A nanobody against a ribonuclease P protein, mutation by mutation

A glutamate sits among the leucines on a helical face of the ribonuclease P protein component from Candidatus Woesebacteria, placing a negative charge beside a hydrophobic patch. That protein is our target, and the binder is a nanobody of 123 residues. All the structures and binding outcomes here are computed, and none has been measured.

Target sequence: MLSKENRLSAKDNFDRIKKEGKTFQAESFSAVLYKREDDQPIRIGIIISNKISKSAVARNRIKRILKEILLPNIALLKKGYSLIFLVKRKVILKTKEDLRLDMTILLEKMELKNEKNN

Starting nanobody: QVQLVESGGGLVQAGGSLRLSCAASESPFSFYAMGWFRQAPGPEREFVATIITSVGYTYYRNSVKGRFTISRDNAKNTVYLQMNNMKPEDTAVYYCAASNLLLLRGAEYYAYWGQGTQVTVSS

Co-folded model of the target and the binder:
Amino acid sequence: MLSKENRLSAKDNFDRIKKEGKTFQAESFSAVLYKREDDQPIRIGIIISNKISKSAVARNRIKRILKEILLPNIALLKKGYSLIFLVKRKVILKTKEDLRLDMTILLEKMELKNEKNN
Amino acid sequence: QVQLVESGGGLVQAGGSLRLSCAASESPFSFYAMGWFRQAPGPEREFVATIITSVGYTYYRNSVKGRFTISRDNAKNTVYLQMNNMKPEDTAVYYCAASNLLLLRGAEYYAYWGQGTQVTVSS
């Protein structure tokens, strides 16, 4: 379970994050990475459209799996960012291990951009 | 108790090759990733290469890409680093490392470390 300080909430401007953030792609989901003007911990949101699955149980299961995958890594992600994961239809075809691999691919793309600025 | 043991270090002339081995003491699937770091004189361990143990996907520091190859033998719980066309700047203590995190290129992401093996490349 992600701690409250690491969750995007209604107070966050989701439309601004999506519009102004940088998008990175993987097979099961994409991520929008937005640099905030503060140095608070990373805040994360996971968006799953009803078009992916009409079952709330299925959508909640996918969210839980992604949160479990992220949890051990979250303290190591850079402060001052907001990150939205946008789940794609292909998630239905993927195992948990496939989702871990797709997450590594995304984190690698984001780390490479940050390493260039370092 | 996880133990990682490196071998294969030594002295090599520039342009030469060495192969490093890292034997792990535990089950072949205890880790998400296994990799190599190196430390020249100075405080930091520099990422060299890593492999995702279940699928064999590989990732490299840009300066070694095309010269170094990481591989694995899961039946032997062993990871290899084949180092070709070696350069004096490759001189370092090489460390094997293992992780269950999804982040790959930083020493802070790896919880398990070997004792290191010296590699020296003479000009």

Numbering runs sequentially along each chain, with no antibody scheme. The glutamate is target Glu108. Watch the chain labels, because each protein has its own Glu108 and Leu101.

In the starting model, the nanobody's third binding loop, CDR3, lays four consecutive leucines, Leu101 to Leu104, across the target's helices, and its Arg105 forms a salt bridge with target Glu108. The other loops, CDR1 and CDR2, gather around target Leu101. Each step mutates the best design so far.

We begin with Tyr32Ser and Tyr109Ala. Within the binder, these changes sharply decrease its predicted affinity for the target. Binder Tyr32 rests against target Arg100 and Leu101 and hydrogen-bonds to the target's Arg100 backbone and Thr104. Binder Tyr109 touches target Leu76 and hydrogen-bonds to target Glu111. Small side chains probably cannot replace these rings, but the variant has no reliable modelled pose, and neither mutation can be blamed alone. Both are discarded.

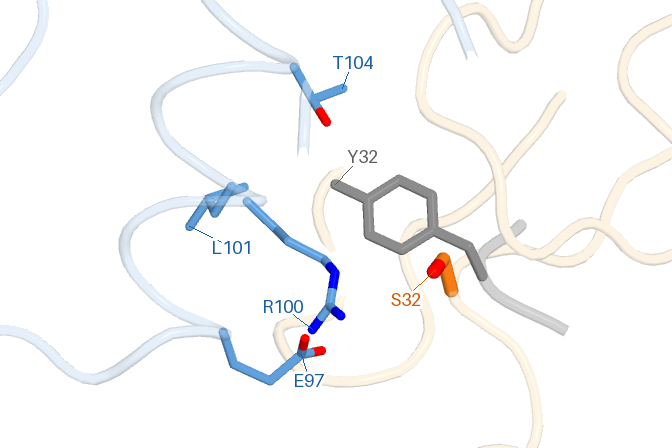
Tyr32Ser near target Arg100, Leu101 and Thr104, with the old side chain gray, the new one orange and target residues blue. Throughout, dashed lines are the polar contacts of just the one model drawn; some don't hold up in repeat predictions, and the text doesn't count them.

Next come Tyr32Phe and Arg105Pro. In silico, this variant's affinity falls far below that of the starting design, which we keep. Its placement is uncertain, so we reason from the old contacts. Phenylalanine retains the ring but lacks the hydroxyl for hydrogen bonding to target Arg100 and Thr104. Proline cannot form the salt bridge to target Glu108, and it also restricts the loop's backbone. Either loss could matter.

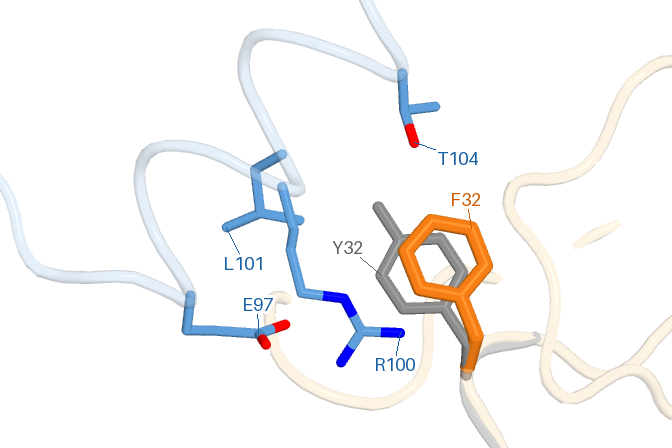
Tyr32Phe, laid onto the earlier design's pose, beside target Arg100, Leu101 and Thr104.

The third step models Val55Arg, in CDR2, and it appears to enhance binding. Valine simply touches target Leu101. Arginine keeps that contact and reaches target Asp98 to form a salt bridge. Its neighbours adjust: binder Tyr57 meets target Leu101 as Tyr32 and Ile52 leave it, and binder Ser54 loses its hydrogen bond to target Glu97. The new charge pair plausibly outweighs those losses, and Arg55 is carried forward.

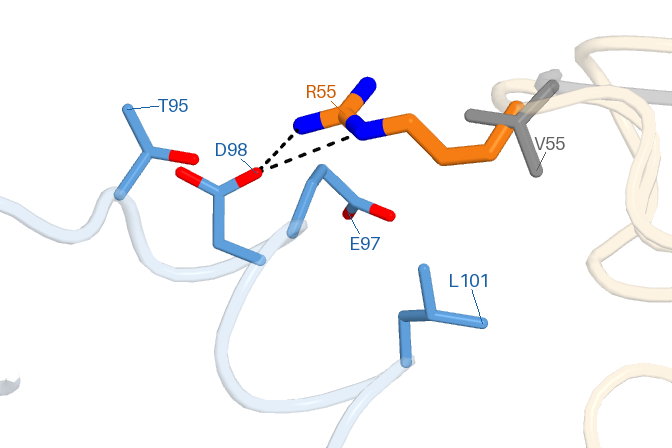
Val55Arg with target Thr95, Glu97, Asp98 and Leu101.

Phe29Leu and Tyr109Ile follow. According to the prediction, this variant binds better than the best design so far. Binder position 29, in CDR1, makes no lasting target contact with either side chain. At position 109, tyrosine leans on target Leu76, whereas isoleucine only grazes Leu76 and Lys113. Elsewhere, binder Leu103 gains contact with target Lys113, and binder Leu102 loses target Leu107. These contacts do not clearly explain the gain or say which mutation supplies it. Both are kept.

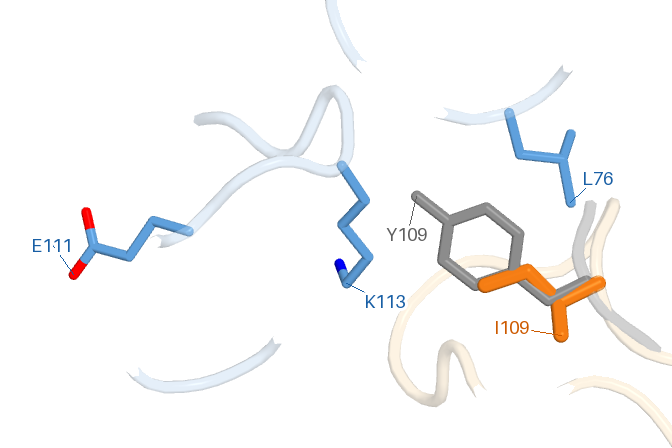
Tyr109Ile with target Leu76, Glu111 and Lys113.

Within the binder's CDR3, the Leu102Trp change greatly decreases predicted affinity. The leucine nestles among target Ile69, Asn73, Arg100 and Met103, while its backbone hydrogen-bonds to target Asn73 and Thr104. No dependable pose emerges with tryptophan. Its double ring is probably too large for this space between helices and may displace the backbone too. Leucine stays.

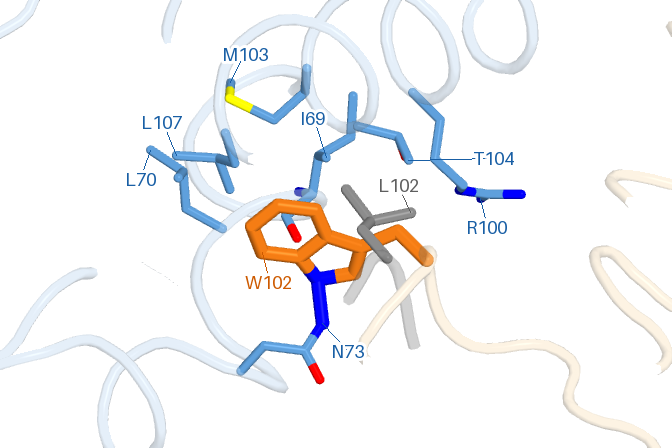
Leu102Trp among target Ile69, Asn73, Arg100, Met103 and Thr104.

The sixth step is Arg105Glu, and the computed affinity declines steeply relative to the best design so far. Arginine lies against target Glu108 and Lys113, pairing its positive charge with the glutamate. The variant cannot be placed with confidence, but exchanging that attraction for repulsion between acids is a likely cause. Arginine is retained.

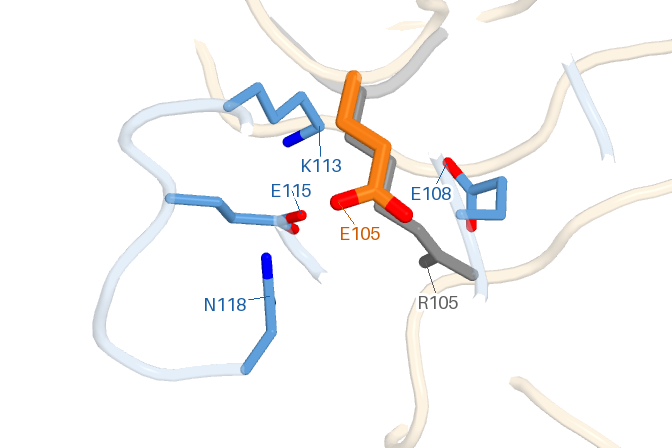
Arg105Glu, laid onto the earlier design's pose, near target Glu108, Lys113 and Glu115.

What is modelled next is Ser54Gly with Arg105Pro, and the pair appears to impair binding severely. In the best design so far, binder Ser54 again hydrogen-bonds to target Glu97. Glycine has no side chain to offer there, and proline removes the charge facing target Glu108. The variant's contacts are uncertain, and the cost of glycine alone is unknown. Neither mutation is kept.

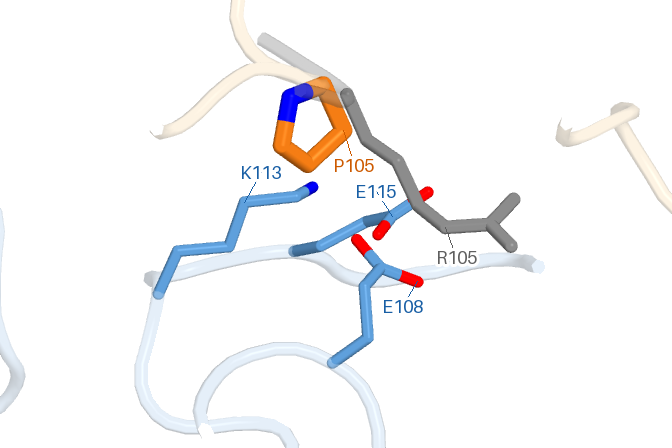
Arg105Pro, superimposed on the earlier design's pose, near target Glu108, Lys113 and Glu115.

According to the prediction, the Leu104Tyr variant binds far worse than the best design so far. Binder Leu104 sits against target Thr104 and Glu108, one helical turn apart. Tyrosine gives no trustworthy arrangement of the complex. Its long, rigid ring may fit poorly so close to the helix, and the mutation is dropped.

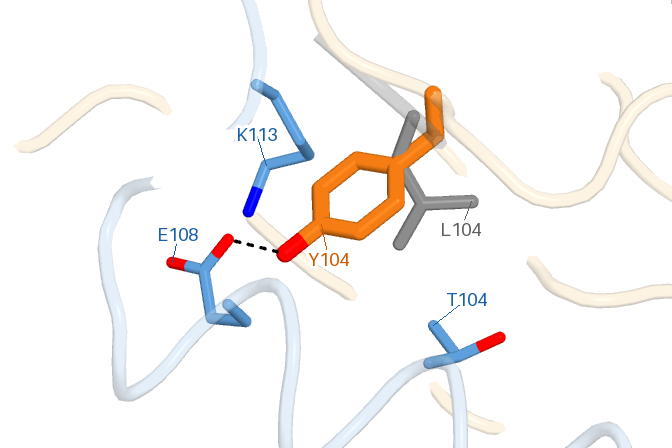
Leu104Tyr with target Thr104, Glu108 and Lys113.

Within CDR2, the Tyr57Glu change leaves the binder's predicted affinity about the same. Tyrosine contacts target Leu101, and so does glutamate, presumably through the hydrocarbon part of its side chain. This suggests that the contact does not require an aromatic ring. With no clear gain, Tyr57 stays.

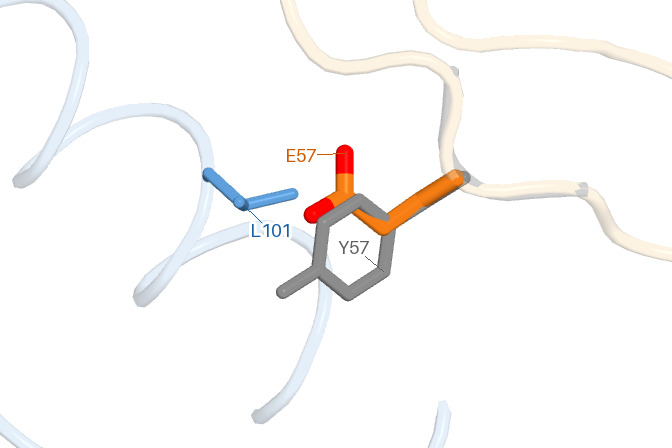
Tyr57Glu beside target Leu101.

The tenth step combines Arg55Val and Arg105Pro. In silico, affinity drops far below that of the best design so far. The mutations remove the arginines that pair with target Asp98 and Glu108, and the model finds no convincing pose. Losing salt bridges at both ends of this helical stretch is a reasonable explanation, though their shares cannot be separated here. Both arginines remain.

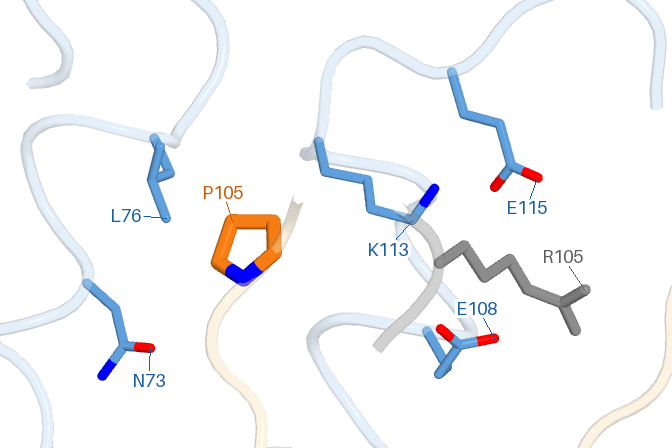
Arg105Pro, laid onto the earlier design's pose, with target Asn73, Leu76, Glu108 and Lys113.

Leu104His is modelled next, and it appears to weaken binding greatly. Leucine's fit against target Thr104 and Glu108 gives way to an unresolved pose. Histidine is smaller than tyrosine, but both carry flat rings with polar atoms, so this spot may prefer an aliphatic side chain, meaning a nonaromatic hydrocarbon. Histidine is set aside.

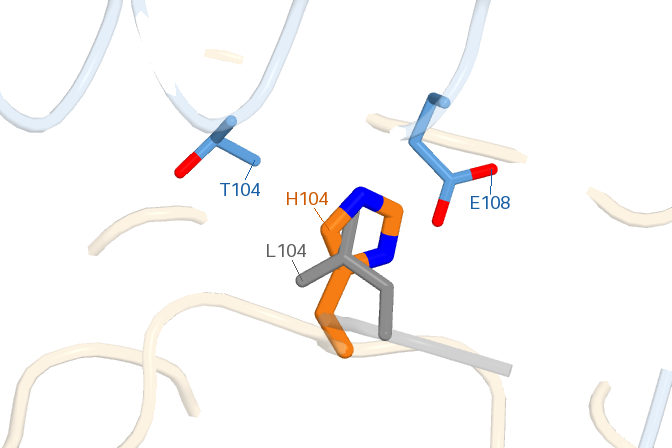
Leu104His beside target Thr104 and Glu108.

Now comes Arg55Val alone, and the variant is predicted to bind far worse than the best design so far. Valine touches target Leu101 but cannot make the salt bridge to Asp98, and binder Leu104 also loses contact with target Glu108. Because this step isolates position 55, it supports the inference that arginine's reach and charge matter there. Arg55 stays.

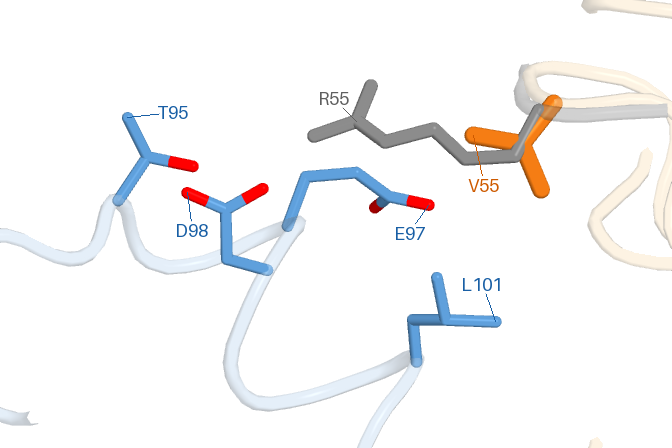
Arg55Val with target Thr95, Glu97, Asp98 and Leu101.

Within the binder, Tyr59Arg and Arg105Trp together sharply decrease predicted affinity. Tyr59, in CDR2, touches target Glu108, and the arginine replacing it forms a salt bridge there. Trp105 still lies against target Glu108 and Lys113 but has no charge to pair. New contacts appear with target Thr95, Ile105 and Leu107, while packing is lost between binder Tyr32, Leu102 and Leu103 and target Thr104, Arg100 and Leu77, respectively. A salt bridge from another position apparently does not make up for what this pair disturbs, and both mutations are discarded.

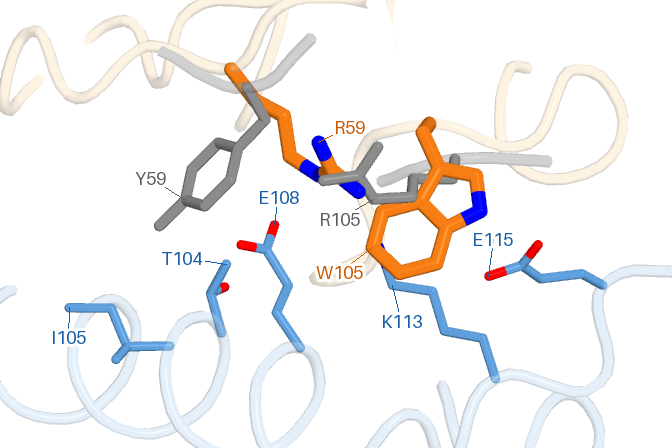
Arg105Trp and Tyr59Arg with target Thr104, Ile105, Glu108 and Lys113.

The next mutations are Leu104Ile and Ala107Ser. In silico, this variant's affinity improves over the best design so far. Isoleucine keeps leucine's contacts with target Thr104 and Glu108, consistent with an aliphatic preference, while binder position 107 has no persistent target contact before or after. The additions are in CDR2: Arg55 hydrogen-bonds to target Thr95, Tyr57 meets target Ile105, and Tyr59 meets target Thr104. The nanobody may be seated more snugly, though neither mutation can take sole credit. Both are carried forward.

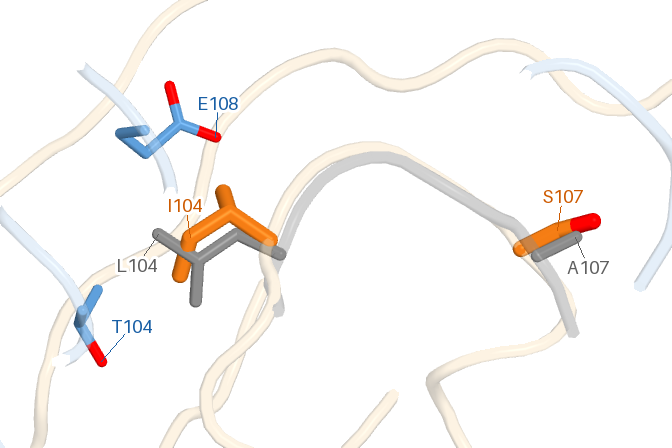
Leu104Ile and Ala107Ser with target Thr104 and Glu108.

Arg55Val is then modelled in this updated design, and it appears to impair binding severely. Valine preserves the contact with target Leu101 but gives up the hydrogen bond to Thr95 and the salt bridge to Asp98. Binder Ser54 also lets go of target Glu97. Binder Leu102 gains contact with target Leu107, and the Ile104 backbone hydrogen-bonds to target Glu108, apparently without compensating. Arginine is kept.

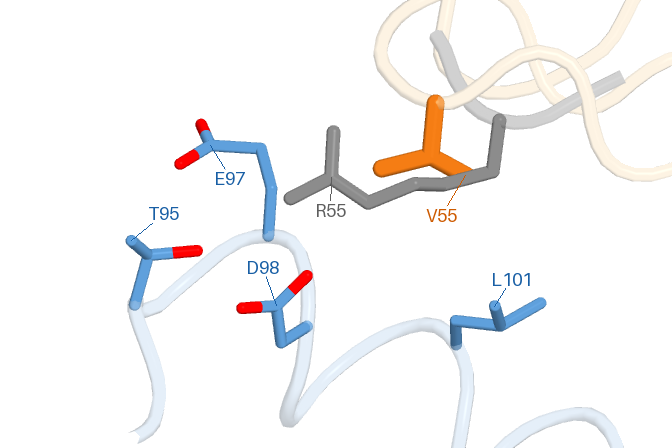
Arg55Val beside target Thr95, Glu97, Asp98 and Leu101.

Arg55Val is also paired with Glu108Gln, at the binder's own Glu108 in CDR3. According to the prediction, this variant binds far worse than the best design so far. Valine only brushes target Leu101, and the links to target Thr95, Glu97 and Asp98 disappear. Glutamine trades a salt bridge with target Lys113 for a hydrogen bond to the backbone of target Asn114, and binder Ile109 loses touch with Lys113. Since Arg55Val is very costly alone, glutamine's effect remains unknown. Neither is adopted.

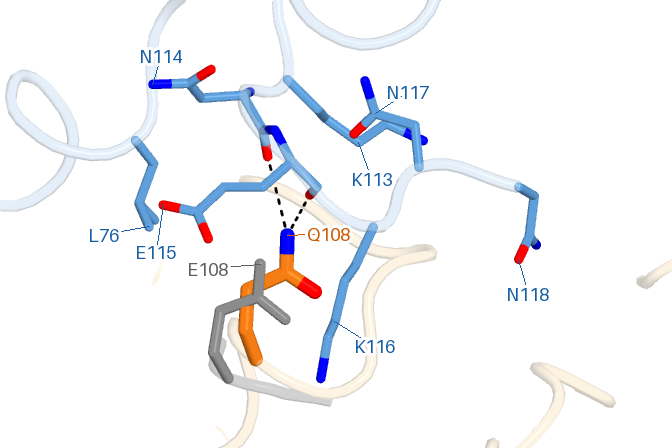
Binder Glu108Gln with target Leu76, Lys113, Asn114 and Lys116.

The best design overall carries Phe29Leu, Val55Arg, Leu104Ile, Ala107Ser and Tyr109Ile. It is predicted to bind far better than the starting nanobody, and its interface is modelled with confidence.

Final nanobody: QVQLVESGGGLVQAGGSLRLSCAASESPLSFYAMGWFRQAPGPEREFVATIITSRGYTYYRNSVKGRFTISRDNAKNTVYLQMNNMKPEDTAVYYCAASNLLLIRGSEIYAYWGQGTQVTVSS

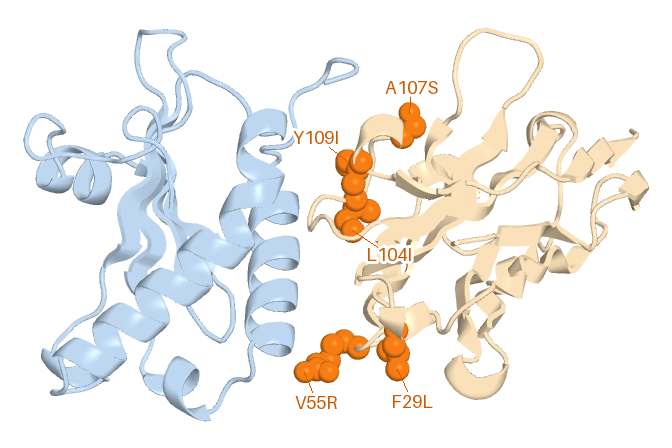
The whole final complex, with the target pale blue, the binder pale orange and the side chains that differ from the start as orange spheres.

For this target, the predictions favor an aliphatic core flanked by positive charges. In the core, binder Leu101, Leu102 and Leu103 cover the patch around target Pro72, Asn73, Leu76 and Met103, while isoleucine or leucine at binder position 104 fits against target Thr104 and Glu108. On the flanks, binder Arg55 pairs with target Asp98 and binder Arg105 with target Glu108.

The favored design also keeps Tyr32 against target Arg100 and Thr104, Ser54 at target Glu97, Tyr59 at target Glu108 and its own Glu108 at target Lys113, although none of these is tested alone. Binder position 57 tolerates glutamate, and position 109 need not be aromatic, at least alongside Leu29. In the binder, the predictions argue against tryptophan's bulk at 102, polar rings at 104, a return to valine at 55, and giving up the positive charge at 105.